# Nanobody mutations against a Bradyrhizobium DUF6894 protein

The target is a DUF6894 domain-containing protein from Bradyrhizobium.

Target sequence: MVKFFFDLHEGGNVLRDEDGLDLPDGRRAEVKAWHTACDVAKDSAGHGDATVKVLVRDERAAVLTVELNARVSWKD

Starting nanobody, numbered sequentially along the chain: QVQLVESGGGVVQPGRSLRLSCAASGFNTFLRSMGWYRQAPGKQRELVARIGAFGSYTNYADSVKGRFTISRDNSKNTMYLQMNSLKPEDTAVYYCAAKEFLIFSDDFNYWGQGTQVTVSS

The two are predicted to dock like this:
């Protein structure tokens, strides 16, 4: 088990995860970050384009980043 | 355990203003989106306003657009609803709701007990 931290980045703002989650390895952290980014992206529905980034850290350093980008184009 | 406590409800005359507050505590990381719902007697609970984790995007029910403003202060873990130009049809119990970060859910996970707002002459 490794403790991973999931920081949310959106529009230049950051919310830092100070508590973390215990997960078996970095693959499980990647999957969690992927699902978390999708959840956060749903929260911005109806507001046009969105960028959501989840930075995964362990106790030593940054491990990986998941970034989602959504584009909305109205056809007229 | 996450607790949401509403305050600021009351009885006011039409055209007046109220400001609701929702104080949040007991969460592990931080709260994602938060919102205000209301339920009038005999009606279904309806979304009034919703705000994202950073306050950068909001949604409003059509019936309150231009009159109500949702905001949040993450340093105080508090969400607000400024209700201007109140009408009798705004009379309801107002509930605050929230989602916690890293908890997967399609719906709000946590709800307050509600605060009564009554608009009458």
């Amino acid at each position: 088990m490794v403790k991973f931290f999931f920081d949310l980045h959106e529009g230049g703002n950051v919310l830092r995860d100070e508590d973390g989650l215990d997960l078996p390895d970095g693959r499980r952290a990647e999957v969690k970050a992927w699902h978390t980014a999708c959840d956060v992206a749903k929260d911005s529905a109806g507001h046009g384009d969105a960028t959501v980034k989840v930075l995964v850290r362990d106790e030593r350093a940054a491990v990986l980043t998941v970034e989602l980008n959504a584009r909305v184009s109205w056809k007229d | 355990q996450v607790q949401l406590v509403e305050s600021g409800g009351g009885v006011v005359q039409p055209g007046r203003s109220l400001r609701l507050s929702c104080a949040a505590s007991g969460f592990n990381t931080f709260l994602r989106s938060m919102g205000w719902y209301r339920q009038a007697p005999g009606k279904q609970r309806e979304l009034v306003a919703r705000i994202g984790a950073f306050g950068s995007y909001t949604n409003y029910a059509d019936s309150v657009k231009g009159r109500f403003t949702i905001s949040r202060d993450n340093s105080k873990n508090t969400m607000y609803l400024q209700m201007n130009s109140l009408k009798p049809e705004d009379t309801a119990v107002y509930y605050c709701a929230a989602k916690e970060f890293l908890i997967f859910s399609d719906d709000f996970n946590y709800w307050g007990q509600g605060t009564q707002v009554t608009v009458s002459s």

All structures and changes in binding described here are computational predictions, not experimental observations.

## Mutant 1

Problem: How is the predicted favourability of binding affected by histidine in place of the binder's Phe54?

Solution: It goes down, so the starting nanobody remains the working design. In CDR2, Phe54 lies against the target's strand residues Leu8, Glu10, Asn13, Val14 and Leu15. A smaller, more polar ring may suit this partly hydrophobic patch less well, but the mutant cannot be placed reliably on the target, so the reason is uncertain.

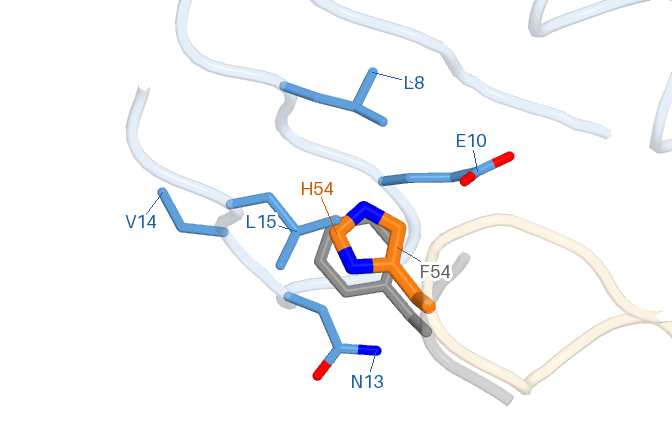
Histidine in place of Phe54, with the old side chain gray, the new one orange, and target Leu8, Glu10, Asn13, Val14 and Leu15 blue. Each close-up shows one of several predicted models, with close polar atoms joined by dashes; the text goes by what most predictions agree on, which may be fewer bonds.

## Mutant 2

Problem: Does asparagine in place of Phe104 make the modelled binder stickier to the target?

Solution: Yes, it is predicted to be stickier, and Asn104 enters the working design. At this CDR3 position, phenylalanine only rests against Asp39 of the target's helix, whereas asparagine hydrogen-bonds to both Asp39 and Lys32. An amide that can donate and accept hydrogen bonds probably suits these charged neighbours better than a nonpolar ring.

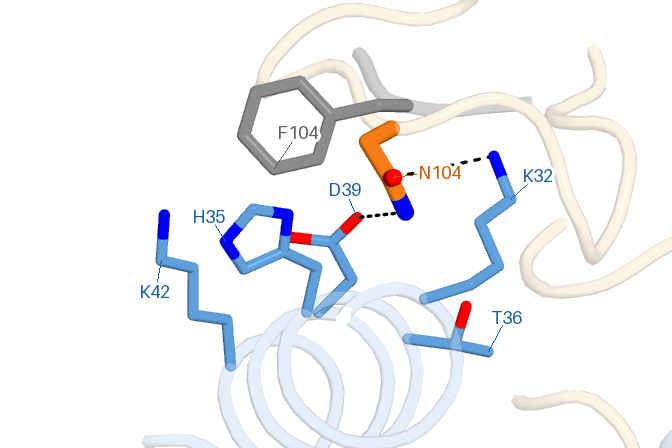
Asparagine in place of Phe104, with target Lys32, His35, Thr36, Asp39 and Lys42.

## Mutant 3

Problem: Would you expect glycine in place of Leu102 to loosen the binder's hold?

Solution: Yes, the predicted hold loosens, and Leu102 stays. This CDR3 leucine nestles among target Phe6, Leu21, Lys32 and Thr36, with its backbone hydrogen-bonded to Lys32. Glycine offers only a backbone hydrogen bond to target Asp39. The binder shifts, gaining a salt bridge from its Lys99 to Asp39 but losing contacts with target Leu8, Asp17 and His47, which suggests that the leucine anchors the pose.

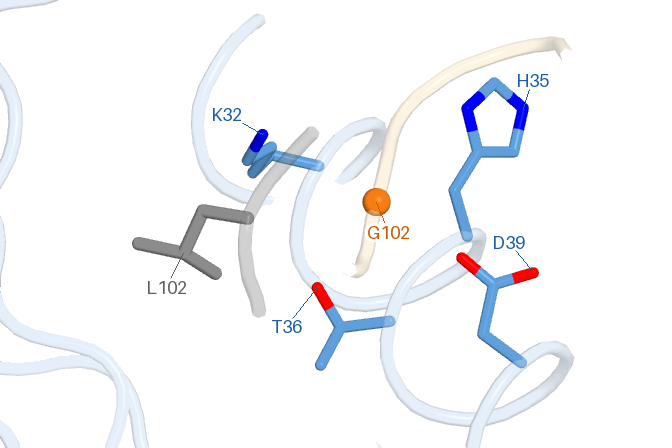
Glycine in place of Leu102, with the old binder laid onto the new pose beside target Lys32, His35, Thr36 and Asp39.

## Mutant 4

Problem: With threonine in place of Tyr57, is the binder predicted to be stronger or weaker than the working design?

Solution: Neither, it is computed to be about on par, and Tyr57 is retained. The CDR2 tyrosine touches target Ser44 and His47, while threonine reaches only His47. The large ring apparently adds little in this setting.

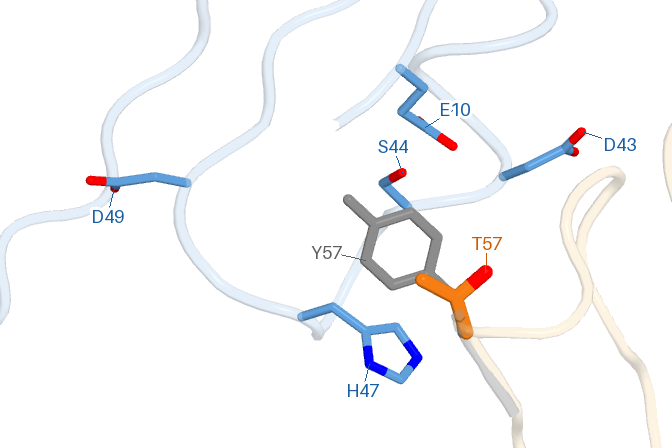
Threonine in place of Tyr57, with target Glu10, Asp43, Ser44, His47 and Asp49.

## Mutant 5

Problem: With valine in place of Ala53, how well is the binder expected to bind?

Solution: Better than before, according to the prediction, and Val53 is carried forward. Alanine in this CDR2 position only grazes target Leu8 and Leu15, whereas valine settles against Leu8. The added hydrophobic bulk probably fills spare room, outweighing a lost contact between binder Leu102 and target Lys32.

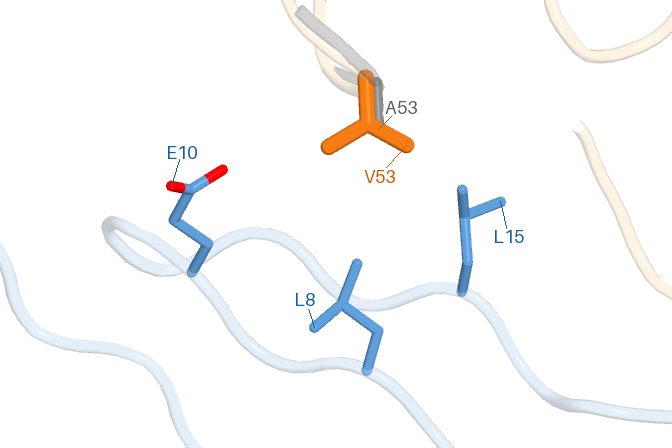
Valine in place of Ala53, with target Leu8, Glu10 and Leu15.

## Mutant 6

Problem: What does tyrosine in place of the binder's Arg32 do to predicted affinity?

Solution: Predicted affinity decreases, so Arg32 stays. This CDR1 arginine forms salt bridges with Asp39 and Asp43 on the target's helix. Tyrosine leans on target Asp39 and Val40 but brings no charge. Among other rearrangements, binder Arg50 forms a salt bridge with Asp43, which seems insufficient to compensate.

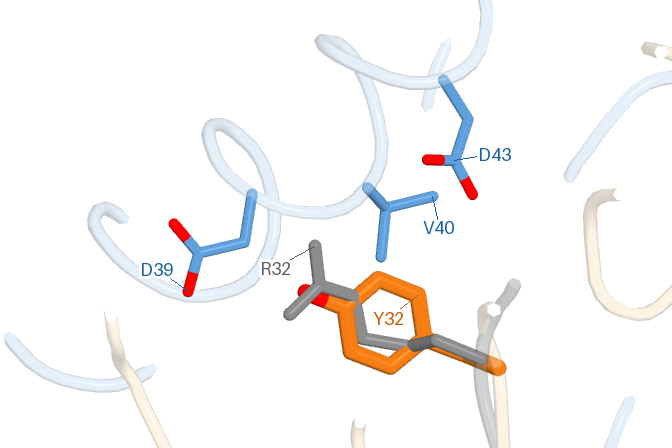
Tyrosine in place of Arg32, with target Asp39, Val40 and Asp43.

## Mutant 7

Problem: How is the computed favourability of binding affected by tyrosine in place of Phe101 together with leucine in place of Ile103, both in the binder's CDR3?

Solution: It is essentially unaffected in the model, and neither mutation is kept. Tyrosine preserves the ring's contacts with target Phe6, Leu8 and Thr36, loses Val40, and adds a hydrogen bond to the Phe6 backbone. Ile103 only brushes target Asp39, and Leu103 has no lasting contact. Gains and losses may cancel, although the two mutations cannot be judged separately.

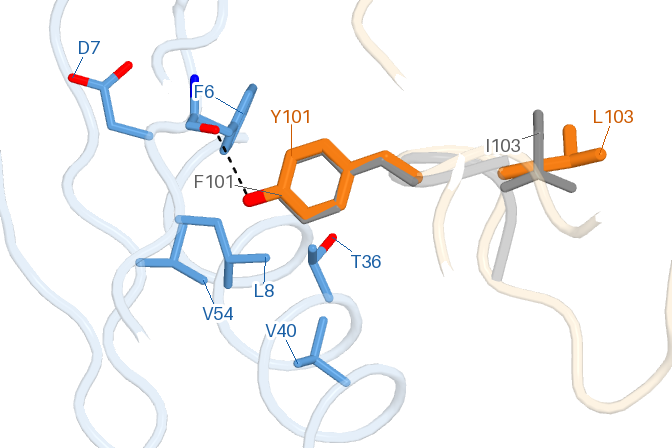
Tyrosine in place of Phe101 and leucine in place of Ile103, with target residues including Phe6, Leu8, Thr36 and Val40.

## Mutant 8

Problem: Does tryptophan in place of Phe54 make the modelled binder stickier?

Solution: No, it is predicted to be less sticky, and Phe54 remains. Tryptophan covers the same target residues and adds a hydrogen bond to Glu10, while binder Tyr57 loses contact with target Asp43. These contacts do not clearly explain the decline. Since histidine also fares worse, the site may prefer the size and wholly nonpolar ring of phenylalanine.

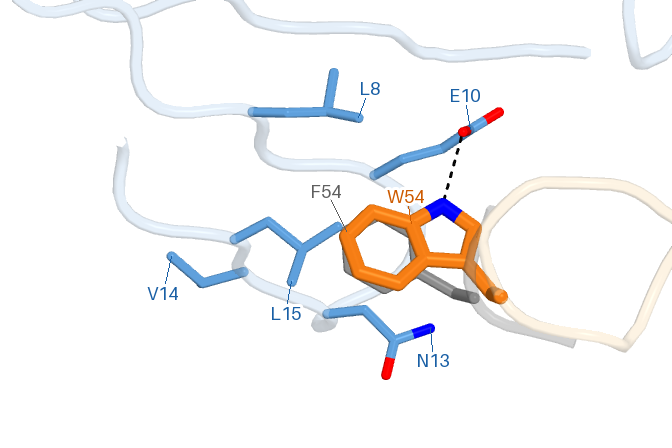
Tryptophan in place of Phe54, with target Leu8, Glu10, Asn13, Val14 and Leu15.

## Mutant 9

Problem: Would you expect phenylalanine in place of Asn104 to loosen the binder's hold?

Solution: Yes, the computed hold loosens, so Asn104 stays. This reversal of mutant 2 trades hydrogen bonds to target Lys32 and Asp39 for simple contact with Asp39. Although binder Leu102 regains its packing against Lys32, the result again points to a preference for a polar side chain at position 104.

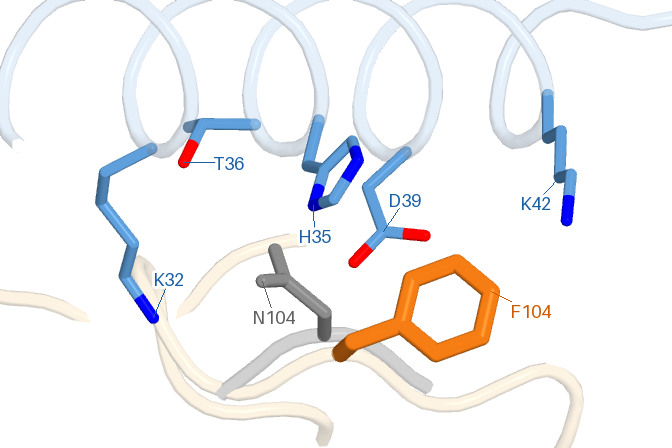
Phenylalanine in place of Asn104, with target Lys32, His35, Thr36, Asp39 and Lys42.

## Mutant 10

Problem: With tryptophan in place of Asp106, how well is the binder expected to bind?

Solution: Less well than before, the model suggests, and Asp106 is retained. This CDR3 aspartate forms a salt bridge with target Lys42, though it also sits near the like charge of target Asp39. Tryptophan finds no stable partner, and binder Thr29 loses its packing against target Asp17. The salt bridge is probably worth more than relief from the repulsion.

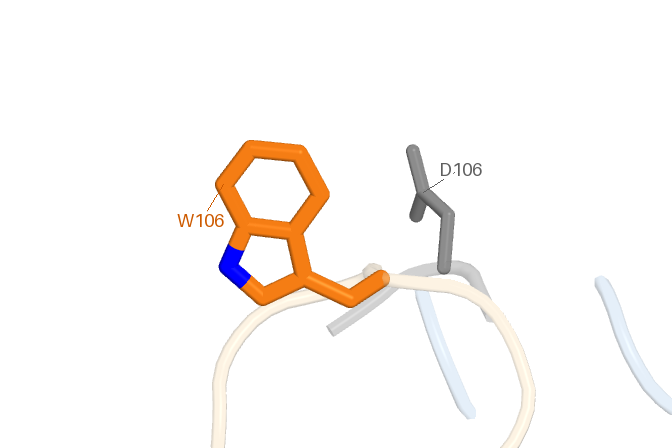
Tryptophan in place of Asp106, with the old binder laid onto the new pose and no target residue near enough to draw.

## Mutant 11

Problem: What effect does tryptophan in place of the binder's Phe30 have on predicted affinity?

Solution: Predicted affinity falls sharply, and Phe30 stays. From CDR1, phenylalanine lies against target Leu8 and Leu15. Tryptophan keeps Leu15 but meets target Arg16 instead of Leu8. The larger ring probably cannot fit the same hydrophobic space and moves toward a more polar loop.

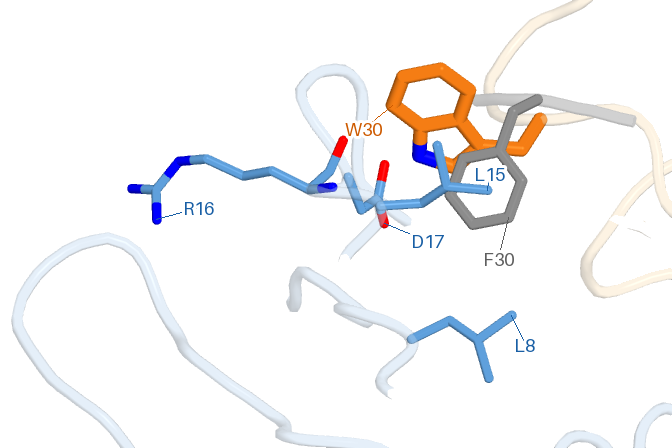
Tryptophan in place of Phe30, with target Leu8, Leu15, Arg16 and Asp17.

## Mutant 12

Problem: How is the predicted favourability of binding affected by glycine in place of the binder's Phe101?

Solution: It goes down in the model, so Phe101 remains. The ring spans Phe6 and Leu8 on a target strand and Thr36 and Val40 on the helix, while glycine scarcely reaches Thr36. Removing the ring likely leaves a hydrophobic hollow unfilled and may make CDR3 floppier.

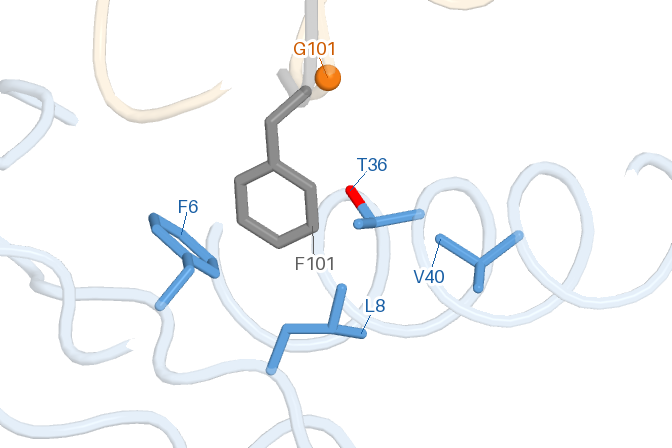
Glycine in place of Phe101, with target Phe6, Leu8, Thr36 and Val40.

## Mutant 13

Problem: Does arginine in place of Ser33 make the modelled binder stickier?

Solution: No, it is computed to be less sticky, and the mutation is dropped. The CDR1 serine rests against target Asp43, to which arginine adds a salt bridge and a hydrogen bond at the backbone. However, binder Lys99 and Arg50 lose those very interactions with Asp43. The newcomer appears to displace existing partners of an already well-served aspartate.

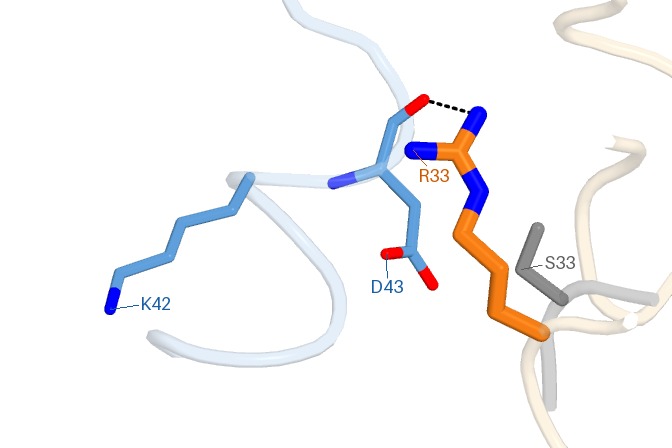
Arginine in place of Ser33, with target Lys42 and Asp43.

## Mutant 14

Problem: Would you expect alanine in place of Ser33, together with histidine in place of Asn104, to loosen the binder's hold?

Solution: No, the predicted hold tightens, and both join the working design. Alanine keeps serine's contact with target Asp43. Histidine gives up the hydrogen bond to target Lys32 but keeps the one to Asp39 and also lies against that residue. Binder Tyr57 gains a hydrogen bond to the Asp43 backbone, while binder Arg32 loses its salt bridge to Asp39. The fit along the helix may be closer, but neither mutation can be credited alone.

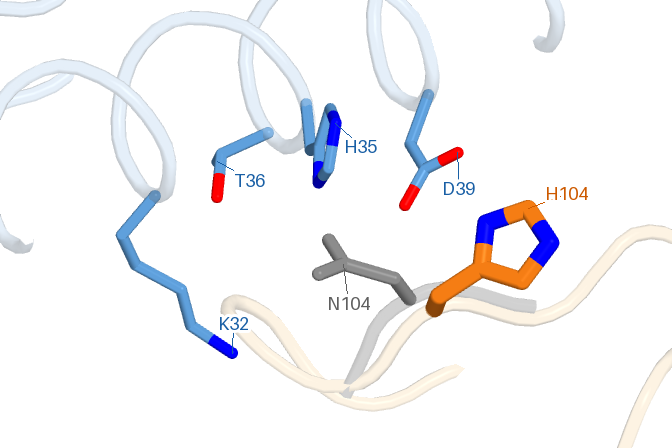
Histidine in place of Asn104, with target Lys32, His35, Thr36 and Asp39.

## Mutant 15

Problem: With serine in place of Thr29, is the binder predicted to be stronger or weaker than the working design?

Solution: Stronger, by prediction, and Ser29 is carried forward. The CDR1 threonine merely touches target Asp17, whereas serine hydrogen-bonds to it, and both bond to target Asp19 through their backbone. Binder Asn28 also gains a hydrogen bond to the backbone of target Gly20. Shedding the methyl group may let the hydroxyl align better with this acidic loop.

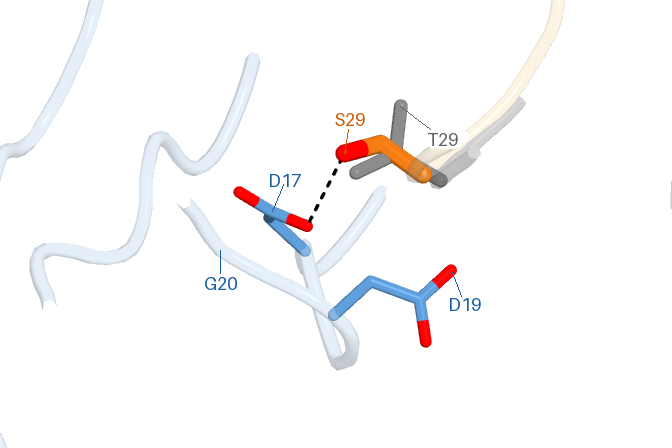
Serine in place of Thr29, with target Asp17, Asp19 and Gly20.

## Mutant 16

Problem: With asparagine in place of Arg32, how well is the binder expected to bind?

Solution: It is expected to bind less well, and Arg32 is kept. Arginine lies along target Asp39, hydrogen-bonds to its backbone and forms a salt bridge with target Asp43. Asparagine hardly reaches either. Nearby contacts rearrange, including a new salt bridge from binder Arg50 to Asp43, but they apparently cannot replace the lost length and charge.

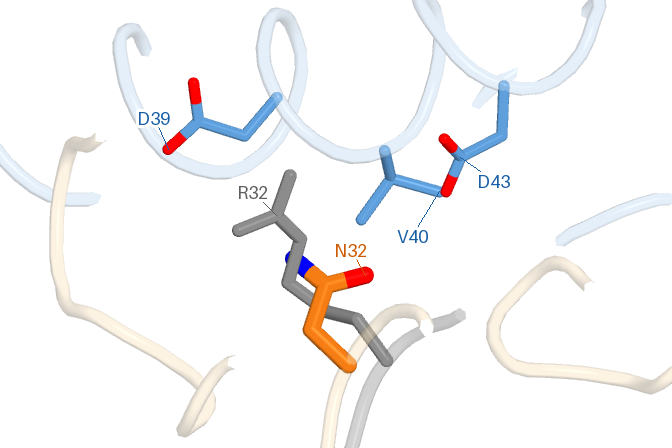
Asparagine in place of Arg32, with target Asp39, Val40 and Asp43.

## Mutant 17

Problem: Now that the binder carries Ser29, Ala33 and His104, what does tyrosine in place of Arg32 do to predicted affinity?

Solution: Predicted affinity decreases greatly, and the working design is unchanged. Tyrosine covers target Asp39, Val40 and Asp43 without arginine's salt bridge or hydrogen bond, and binder Ala33 loses contact with Asp43. Binder Arg50 again pairs with that aspartate, yet a neutral ring still seems a poor match for this acidic stretch of helix.

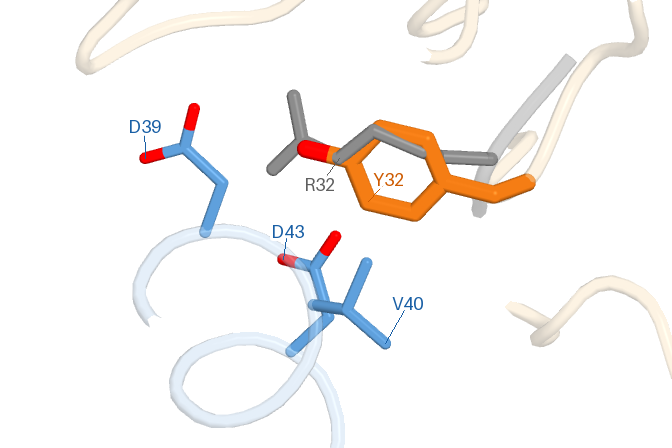
Tyrosine in place of Arg32, beside target Asp39, Val40 and Asp43.

## Mutant 18

Problem: How is the computed favourability of binding affected by tyrosine in place of the binder's Leu102?

Solution: It is predicted to go down, so Leu102 remains. Leucine sits among target Phe6, Leu21 and Thr36. Tyrosine keeps Leu21 but leaves the other two, hydrogen-bonding instead to target Asp17 and the Gly20 backbone. Binder Asn28 loses its own bond to Gly20, and binder Phe101 parts from target Leu8. As with glycine here, new polar contacts apparently fail to repay the lost hydrophobic fit.

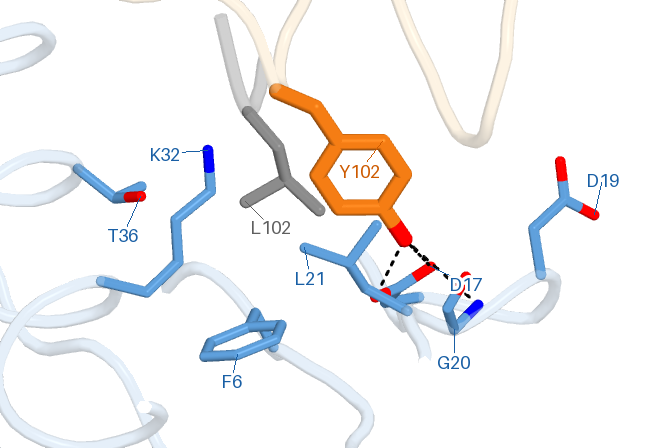
Tyrosine in place of Leu102, with target residues including Phe6, Asp17, Gly20, Leu21 and Thr36.

## Mutant 19

Problem: Do aspartate in place of Ser29 and tyrosine in place of Arg32 together make the modelled binder stickier?

Solution: No, it is predicted to be far less sticky, and neither is kept. Aspartate loses serine's hydrogen bond to target Asp17 and puts a negative charge near both Asp17 and Asp19. Tyrosine touches target Asp39 and Val40 but forfeits the salt bridge to Asp43. Repulsion may contribute, but tyrosine alone causes a large predicted drop in mutant 17, so the aspartate's share is unknown.

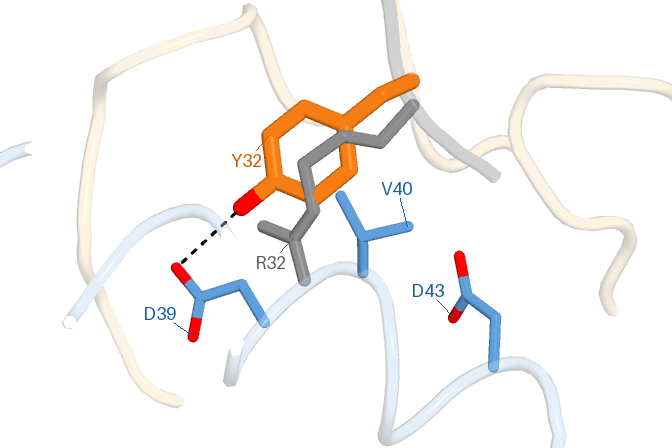
Tyrosine in place of Arg32, shown with target Asp39, Val40 and Asp43.

## What does this target want from a binder?

The best design overall is mutant 15, which differs from the start by Ser29, Ala33, Val53 and His104. It is predicted to bind far better than the starting nanobody, and its interface is modelled with confidence.

Final sequence: QVQLVESGGGVVQPGRSLRLSCAASGFNSFLRAMGWYRQAPGKQRELVARIGVFGSYTNYADSVKGRFTISRDNSKNTMYLQMNSLKPEDTAVYYCAAKEFLIHSDDFNYWGQGTQVTVSS

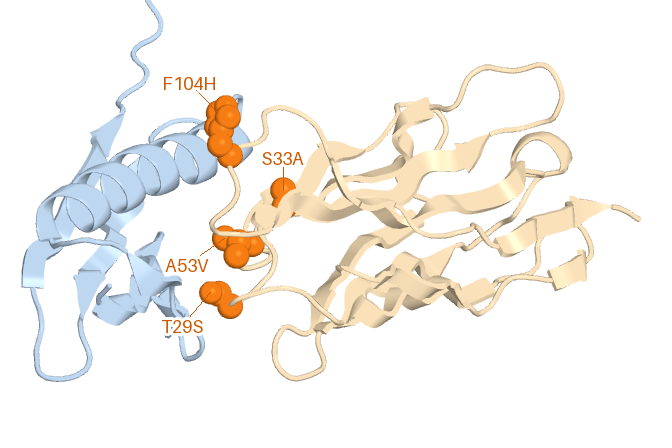
The whole final complex, with the target pale blue, the binder pale orange and the side chains that differ from the start as orange spheres.

Against the target's strands and the neighbouring face of its helix, the predictions favour closely sized hydrophobic side chains: phenylalanine at binder positions 30 and 54, valine at 53, an aromatic ring at 101 and leucine at 102. Position 57 is more forgiving, at least of threonine.

Around that core, they favour partners for the target's charges. Binder Arg32 and Lys99 pair with target Asp43, and binder Asp106 with target Lys42. Serine at binder position 29 suits the acidic loop, and position 104 prefers a side chain that hydrogen-bonds to target Asp39, either asparagine or, alongside a small alanine at 33, histidine.

The predictions argue against tryptophan at binder positions 30, 54 or 106, histidine at 54, glycine at 101 or 102, and tyrosine at 102. They also disfavour tyrosine or asparagine at 32, a competing arginine at 33 and phenylalanine at 104, while aspartate at 29 is suspect but untested alone. New hydrogen bonds and salt bridges tend to be favoured only when they leave the hydrophobic core and the existing pairings with target Asp43 intact.